User: The binder is meant for a cyanobacterial ferredoxin.

Target: MPTIKFVKEDAEVTAADGANLRQKAIDNGVDIYTFTGKMMNCGGYGQCALCVVEIAEGLENLSPRTAVEEKKLKKRPSNCRLACQTLVNGPISVVTKPKKKK

Starting binder: GNDWDWFVDRMEDMMEDVEDNGPRGAPRQFARIAREIRRRGIRSRRIRRMFRRMFYEYRRRYRN

Predicted complex (target, then binder):
Amino acid sequence: MPTIKFVKEDAEVTAADGANLRQKAIDNGVDIYTFTGKMMNCGGYGQCALCVVEIAEGLENLSPRTAVEEKKLKKRPSNCRLACQTLVNGPISVVTKPKKKK
Amino acid sequence: GNDWDWFVDRMEDMMEDVEDNGPRGAPRQFARIAREIRRRGIRSRRIRRMFRRMFYEYRRRYRN
């Protein structure tokens, strides 16, 4: 079973193949949203461009990027994903709330 | 649309700066963003409501 490591939170979560990254974070008490994200997301299942995470390890173990991600993450490093669009199929390490580059 | 994405980017940039450098400059940044909304002719009720809500919640979070 894939292990999801949340680097900043020092937490590990096991998930079935195909688990939704956003949902697993929420279900396990991992806060993936910045202040802005908390205020502006729709709060719903399968939502929004505000759930950005950086994949430190295991990027190859994830579902392919969606069209939404390609559009919304143009200015982010290529190892960033939207947690709500990301299905986990193998071990990964995740950095929540990555800073935008200036 | 494009206005919403622009607005989200502005809020994210400002709040990242608040986290990095503290909240003291934020009122000026809110004022700047308000002027930009007017300059761009943005009439979106969604953006105006969220802008006011963000300012209110910023004050609640960082006044204490």

Which surface of the target does the binder cover?

Reply: The modelled site spans target T34 to M40, a mostly helical stretch, along with Q47, L50, K72 and the tail lysines K99 to K101. All structures and outcomes here are computed, and none is backed by experiment. Each mutant is compared with the template, the best design so far.

User: What do R53L and M54I do in the binder's helix 3?

Reply: The starting binder has no reliable placement, so neither old residue has known contacts. The mutant ranks about level and also lacks a clear pose. The template stays.

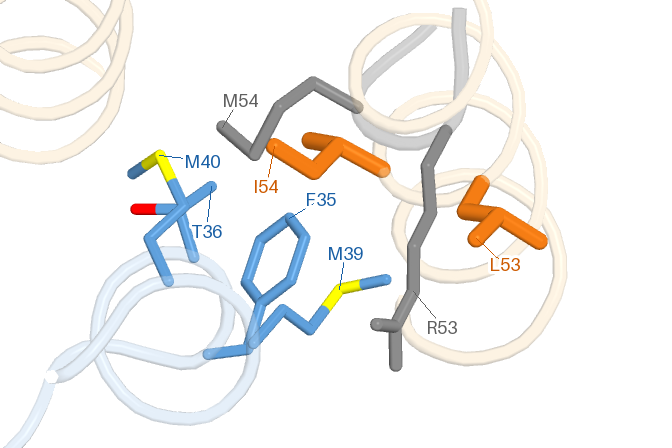
R53L and M54I near target F35, T36, M39 and M40, with old side chains gray, new ones orange and target residues blue. Here and below, any dashes link polar atoms that lie close in one sampled model; the discussion ignores those that don't recur across predictions.

User: And V8A in helix 1 with Y58F in helix 3?

Reply: Again there are no trustworthy contacts to start from. This mutant ranks higher and becomes the template. It settles into a pose, with A8 against target M40 and F58 grazing target F35. A smaller side chain may let helix 1 sit closer, though either substitution could be responsible.

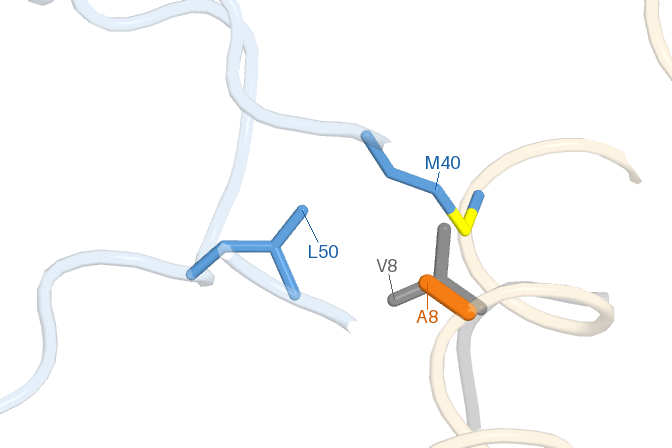
V8A beside target M40 and L50.

User: What about E12A and D17S, both in helix 1?

Reply: Binder E12 hydrogen-bonds to target T34 and rests against T34, T36 and L50, while binder D17 has no stable partner. The pair ranks far lower, with no dependable pose. Alanine can supply neither that bond nor that reach, making E12A the likelier cause.

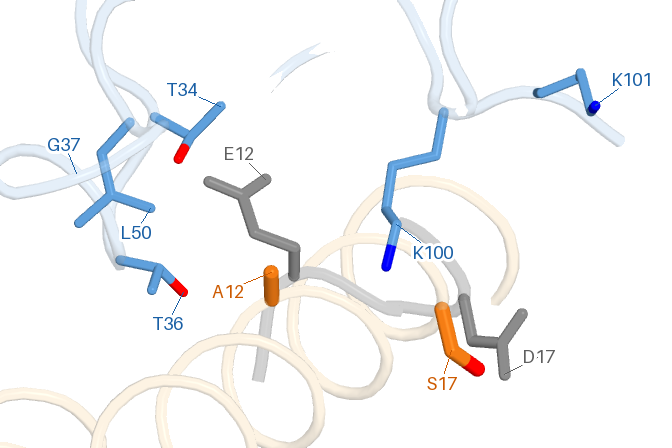
E12A and D17S with target T34, T36, L50 and K100.

User: How does D20A fare alone?

Reply: Binder D20, in helix 1, forms a salt bridge with target K99. Removing it is computed to be strongly unfavorable, and the placement becomes uncertain. That charge pair probably helps anchor the helix to the lysine-rich tail.

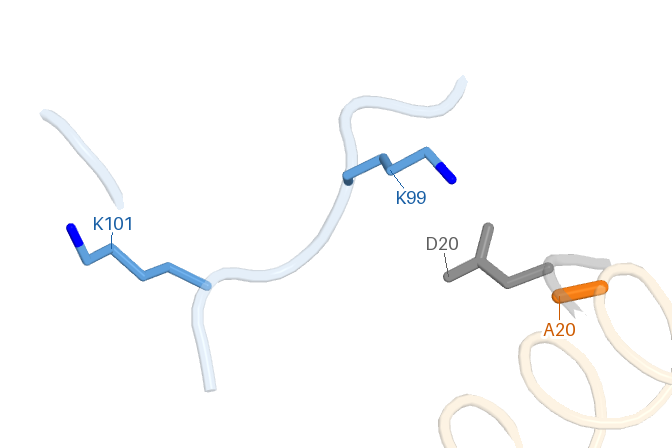
D20A near target K99 and K101.

User: Suppose two charges are reversed, with D9R and E57K?

Reply: Binder D9 has a salt bridge and a backbone hydrogen bond with target K100, and binder E57 lies against target F35 and M39. The mutant ranks much lower and loses its defined pose. Arginine may repel K100, but the two effects cannot be separated.

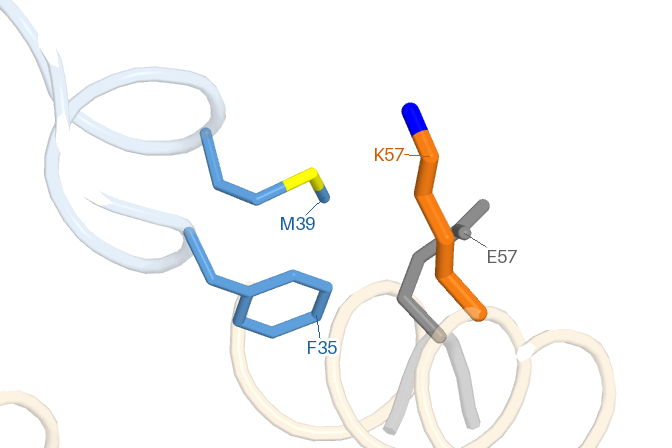
E57K beside target F35 and M39.

User: What happens with A8D and E16K?

Reply: Binder A8 touches target M40. Binder E16, further along helix 1, lies along target K99 and K100 and hydrogen-bonds to the K100 backbone. The result is computed to be very unfavorable, with no reliable pose. A charge against methionine and a lysine among lysines are both plausible liabilities.

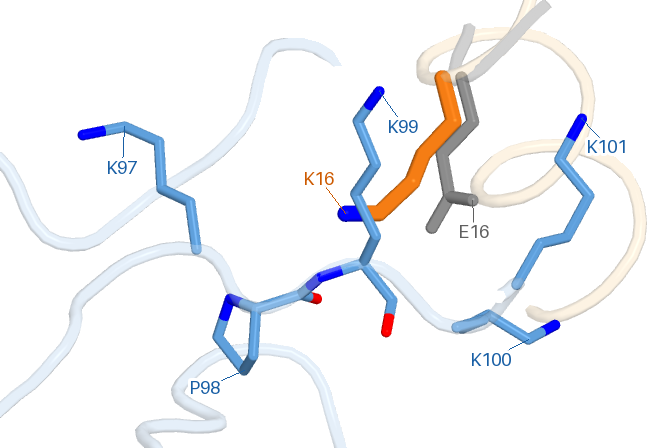
E16K, laid onto the earlier design's pose, near target K97 to K101.

User: And R63L, at the end of helix 3?

Reply: Binder R63 makes no lasting contact with the target. The substitution is computed to be favorable and joins the template. L63 makes none either, but binder F58 now packs properly on target F35. The benefit looks indirect, perhaps from a steadier helix or less positive charge.

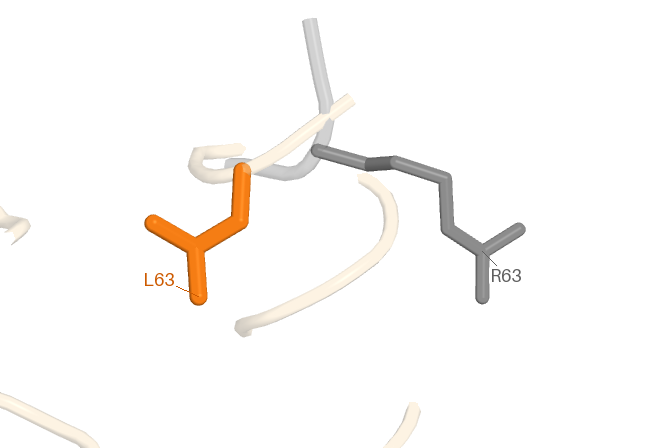
R63L, with no target residue close enough to draw.

User: How about A8I with E16Y?

Reply: Binder A8 still meets target M40, and binder E16 now engages target K99 to K101, bonding to the backbone of K100 and K101. This mutant ranks far below the template and cannot be placed with confidence. Isoleucine may crowd M40, and tyrosine gives up the charge that suits the tail.

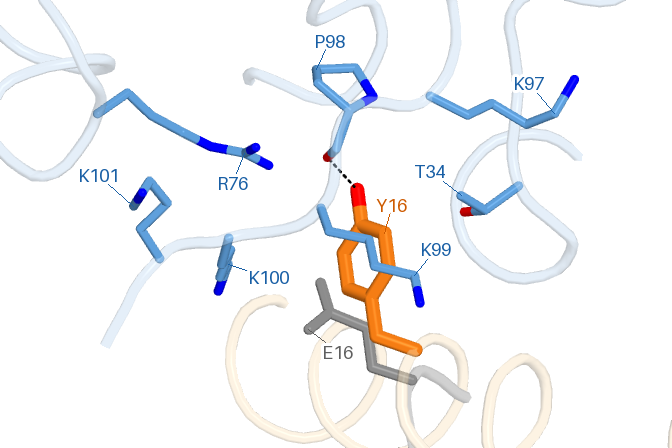
E16Y near target T34, R76 and K97 to K101.

User: What do D13K and E16A do?

Reply: Binder D13 pairs with target K100, next to E16's hold on the tail. The mutant ranks lower. Neither new residue keeps a steady contact, and binder M11 and R53 lose contacts with target T36 and M39. Removing both acids probably loosens the tail and shifts the binder.

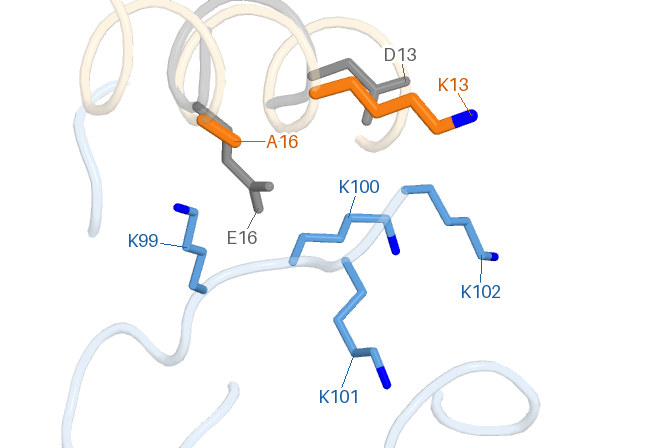
D13K and E16A beside target K99 to K102.

User: And E12R with E16K?

Reply: Binder E12 holds target T34, T36 and L50, and E16 holds the tail. Reversing both is computed to be highly unfavorable, leaving no convincing pose. Repulsion from this basic surface is a likely reason.

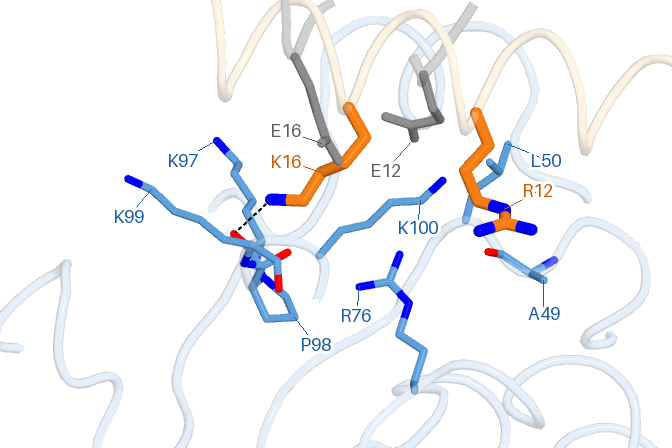
E12R and E16K near target L50, R76, K99 and K100.

User: What about M15W in helix 1 and F51H in helix 3?

Reply: Binder M15 touches target F35, while binder F51 has no steady partner. The mutant ranks higher, so both substitutions are carried forward. W15 covers target T34 as well as F35, and H51 stays out of contact. The broad indole ring may account for the gain, though it is not isolated here.

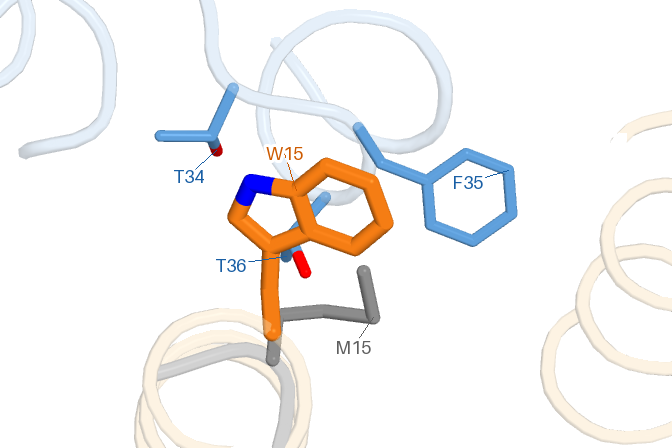
M15W beside target T34, F35 and T36.

User: What if E12L is combined with W15M?

Reply: Binder E12 and W15 both contact target T34, with E12 also on T36 and L50 and W15 on F35. The ranking is essentially unchanged, and the template stays. L12 keeps T36 and L50, M15 keeps only F35, and binder R53 leaves target M39. Leucine's packing may offset the lost hydrogen bond, so an acid at position 12 seems dispensable in this setting.

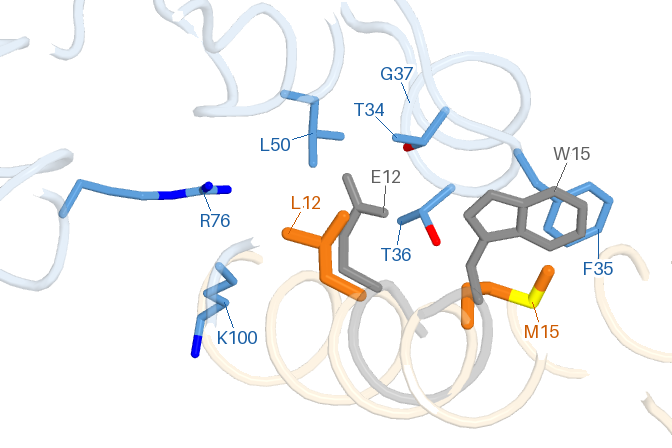
E12L and W15M with target T34, F35, T36 and L50.

User: And E12L with R53M?

Reply: Binder E12 has the same partners, and binder R53 rests on target M39. This pairing ranks far lower. L12 touches target T36, L50 and K100, and M53 still meets M39. However, binder W15, E57 and F58 lose target T34, M39 and F35 respectively, suggesting a wider shift.

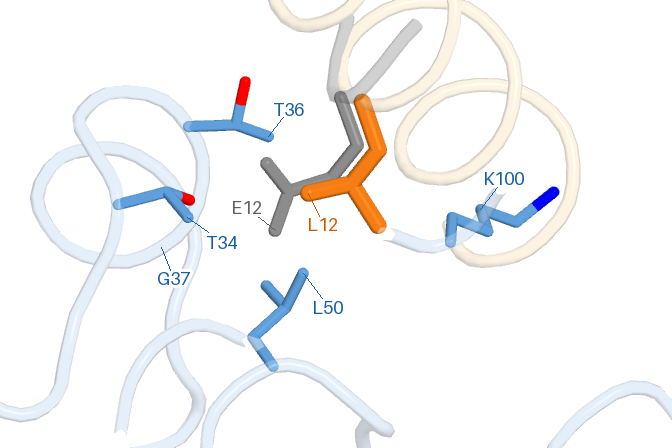
E12L near target T34, T36, L50 and K100.

User: What does R53M do by itself?

Reply: It replaces the arginine lying on target M39, and is computed to be strongly unfavorable, so it could explain the previous drop. M53 retains that contact, and binder W4 and A8 gain contacts with target M40 and L50. But binder M11 loses its bond to target T36, W15 loses T34, and E57 loses M39. Arginine may help position its neighbors in this pose, though its own contact does not explain how.

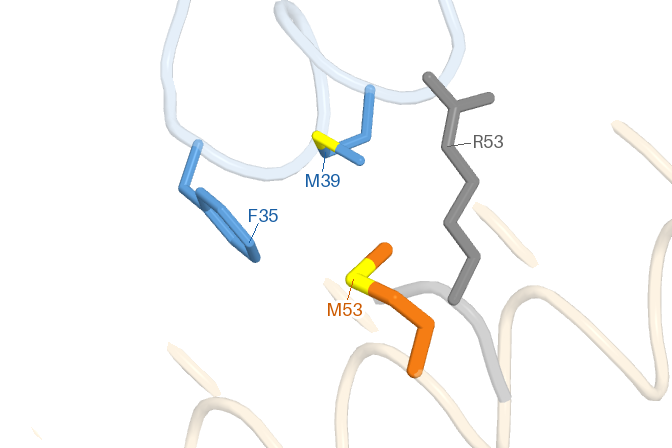
R53M beside target F35 and M39.

User: How do D5Y and E12Q fare?

Reply: Binder D5, early in helix 1, forms a salt bridge with target K72, and binder E12 bonds to target T34. The mutant ranks much lower. Y5 merely leans on K72, while Q12 only brushes its surroundings. Despite new contacts elsewhere, binder M11 and W15 lose target T36 and T34. Giving up two polar anchors may let the helix slip.

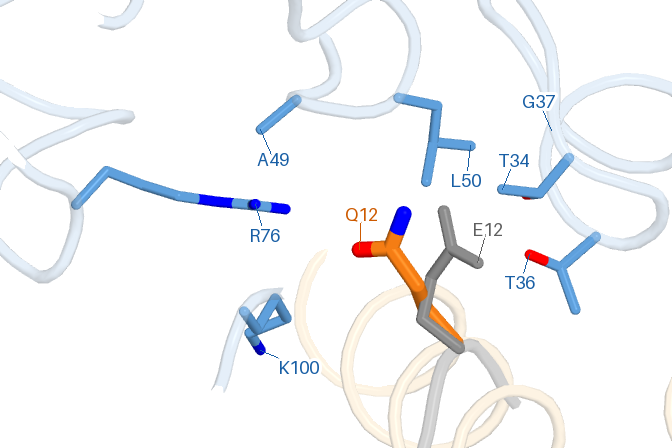
E12Q among target T34, T36, L50, R76 and K100.

User: And N2P with W15M?

Reply: Binder N2, in the opening loop, has no steady contact, while W15 spans target T34 and F35. The pair is computed to be unfavorable. P2 stays off the target and M15 reaches only F35. That reduced coverage may matter, but W15M was tolerated alongside E12L, so proline could contribute.

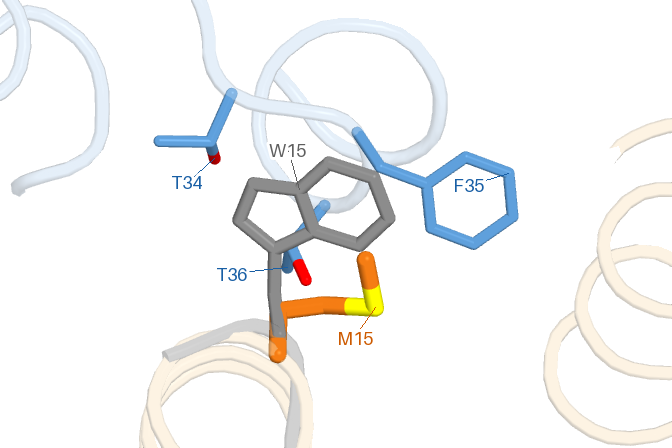
W15M beside target T34, F35 and T36.

User: What about A8V with M54F?

Reply: Binder A8 touches target M40, and binder M54 nestles among target F35, T36, M39 and M40. The mutant ranks far lower. V8 adds target L50, and F54 keeps the same partners. Binder E12 trades target T34 for K100 and a salt bridge with R76, while binder M11 packs on M40 instead of T36. The extra bulk probably displaces helix 1.

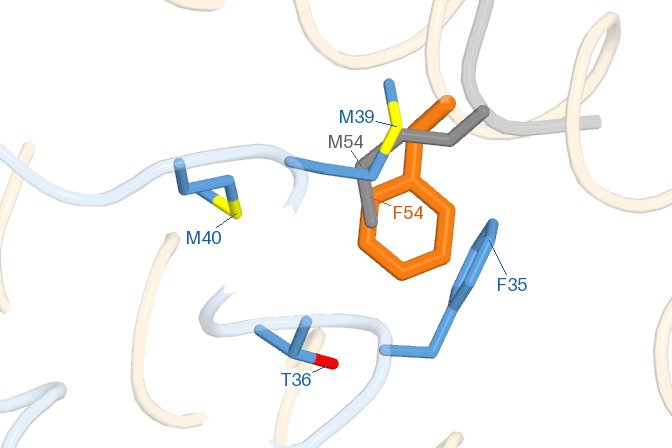
M54F among target F35, T36, M39 and M40.

User: And M11I with W15Y?

Reply: Binder M11 packs on target T36 and makes a backbone hydrogen bond with it, while W15 covers target T34 and F35. This is computed to be very unfavorable, and no reliable pose remains. Branched isoleucine may fit poorly, or tyrosine may cover too little.

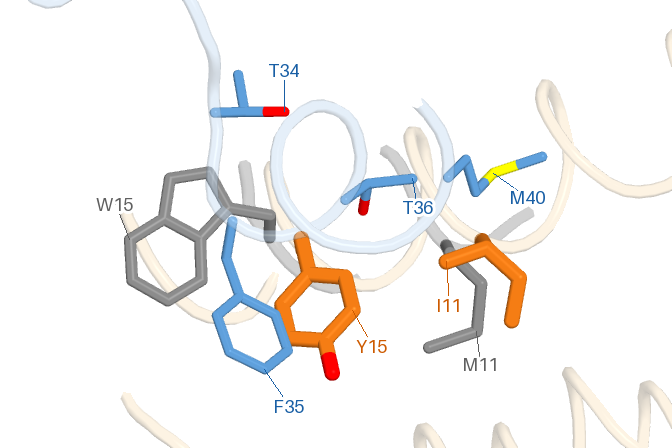
M11I and W15Y near target T34, F35, T36 and M40.

User: Which design is best overall?

Reply: The one carrying V8A, M15W, F51H, Y58F and R63L. It ranks far higher than the start and has a confident predicted interface.

Final binder: GNDWDWFADRMEDMWEDVEDNGPRGAPRQFARIAREIRRRGIRSRRIRRMHRRMFYEFRRRYLN

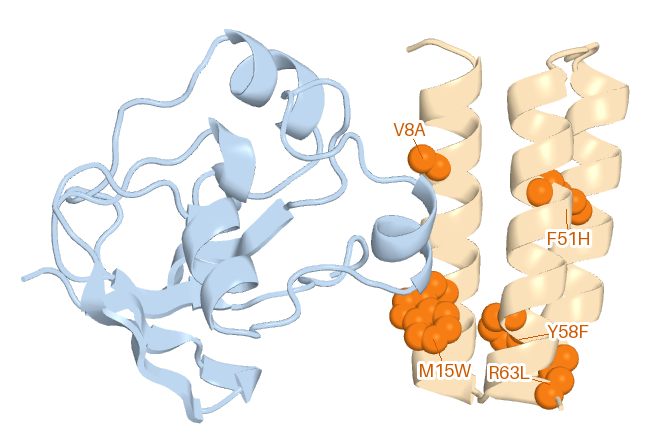
The final complex, with the target pale blue, the binder pale orange and side chains that differ from the start as orange spheres.

User: So what does this target want from a binder?

Reply: The predictions favor nonpolar packing around target F35, M39 and M40, flanked by acids that meet the lysines. Binder W4, F7, A8 and M50 surround M40, and M54 sits centrally. W15, F58 and Y62 gather on F35, while R53 and E57 rest on M39. Binder M11 and E12 hold target T36 and T34, with leucine tolerated at 12 in one combination.

On the charged side, the models favor binder D5 for target K72, D9 and D13 for K100, D20 for K99, and E16 along the tail. They disfavor D20A and R53M individually. With less certainty, since these came in pairs, they argue against new positive charges facing the tail, anything larger than alanine at position 8, and substitutions that pull helix 1 off target T34 and T36.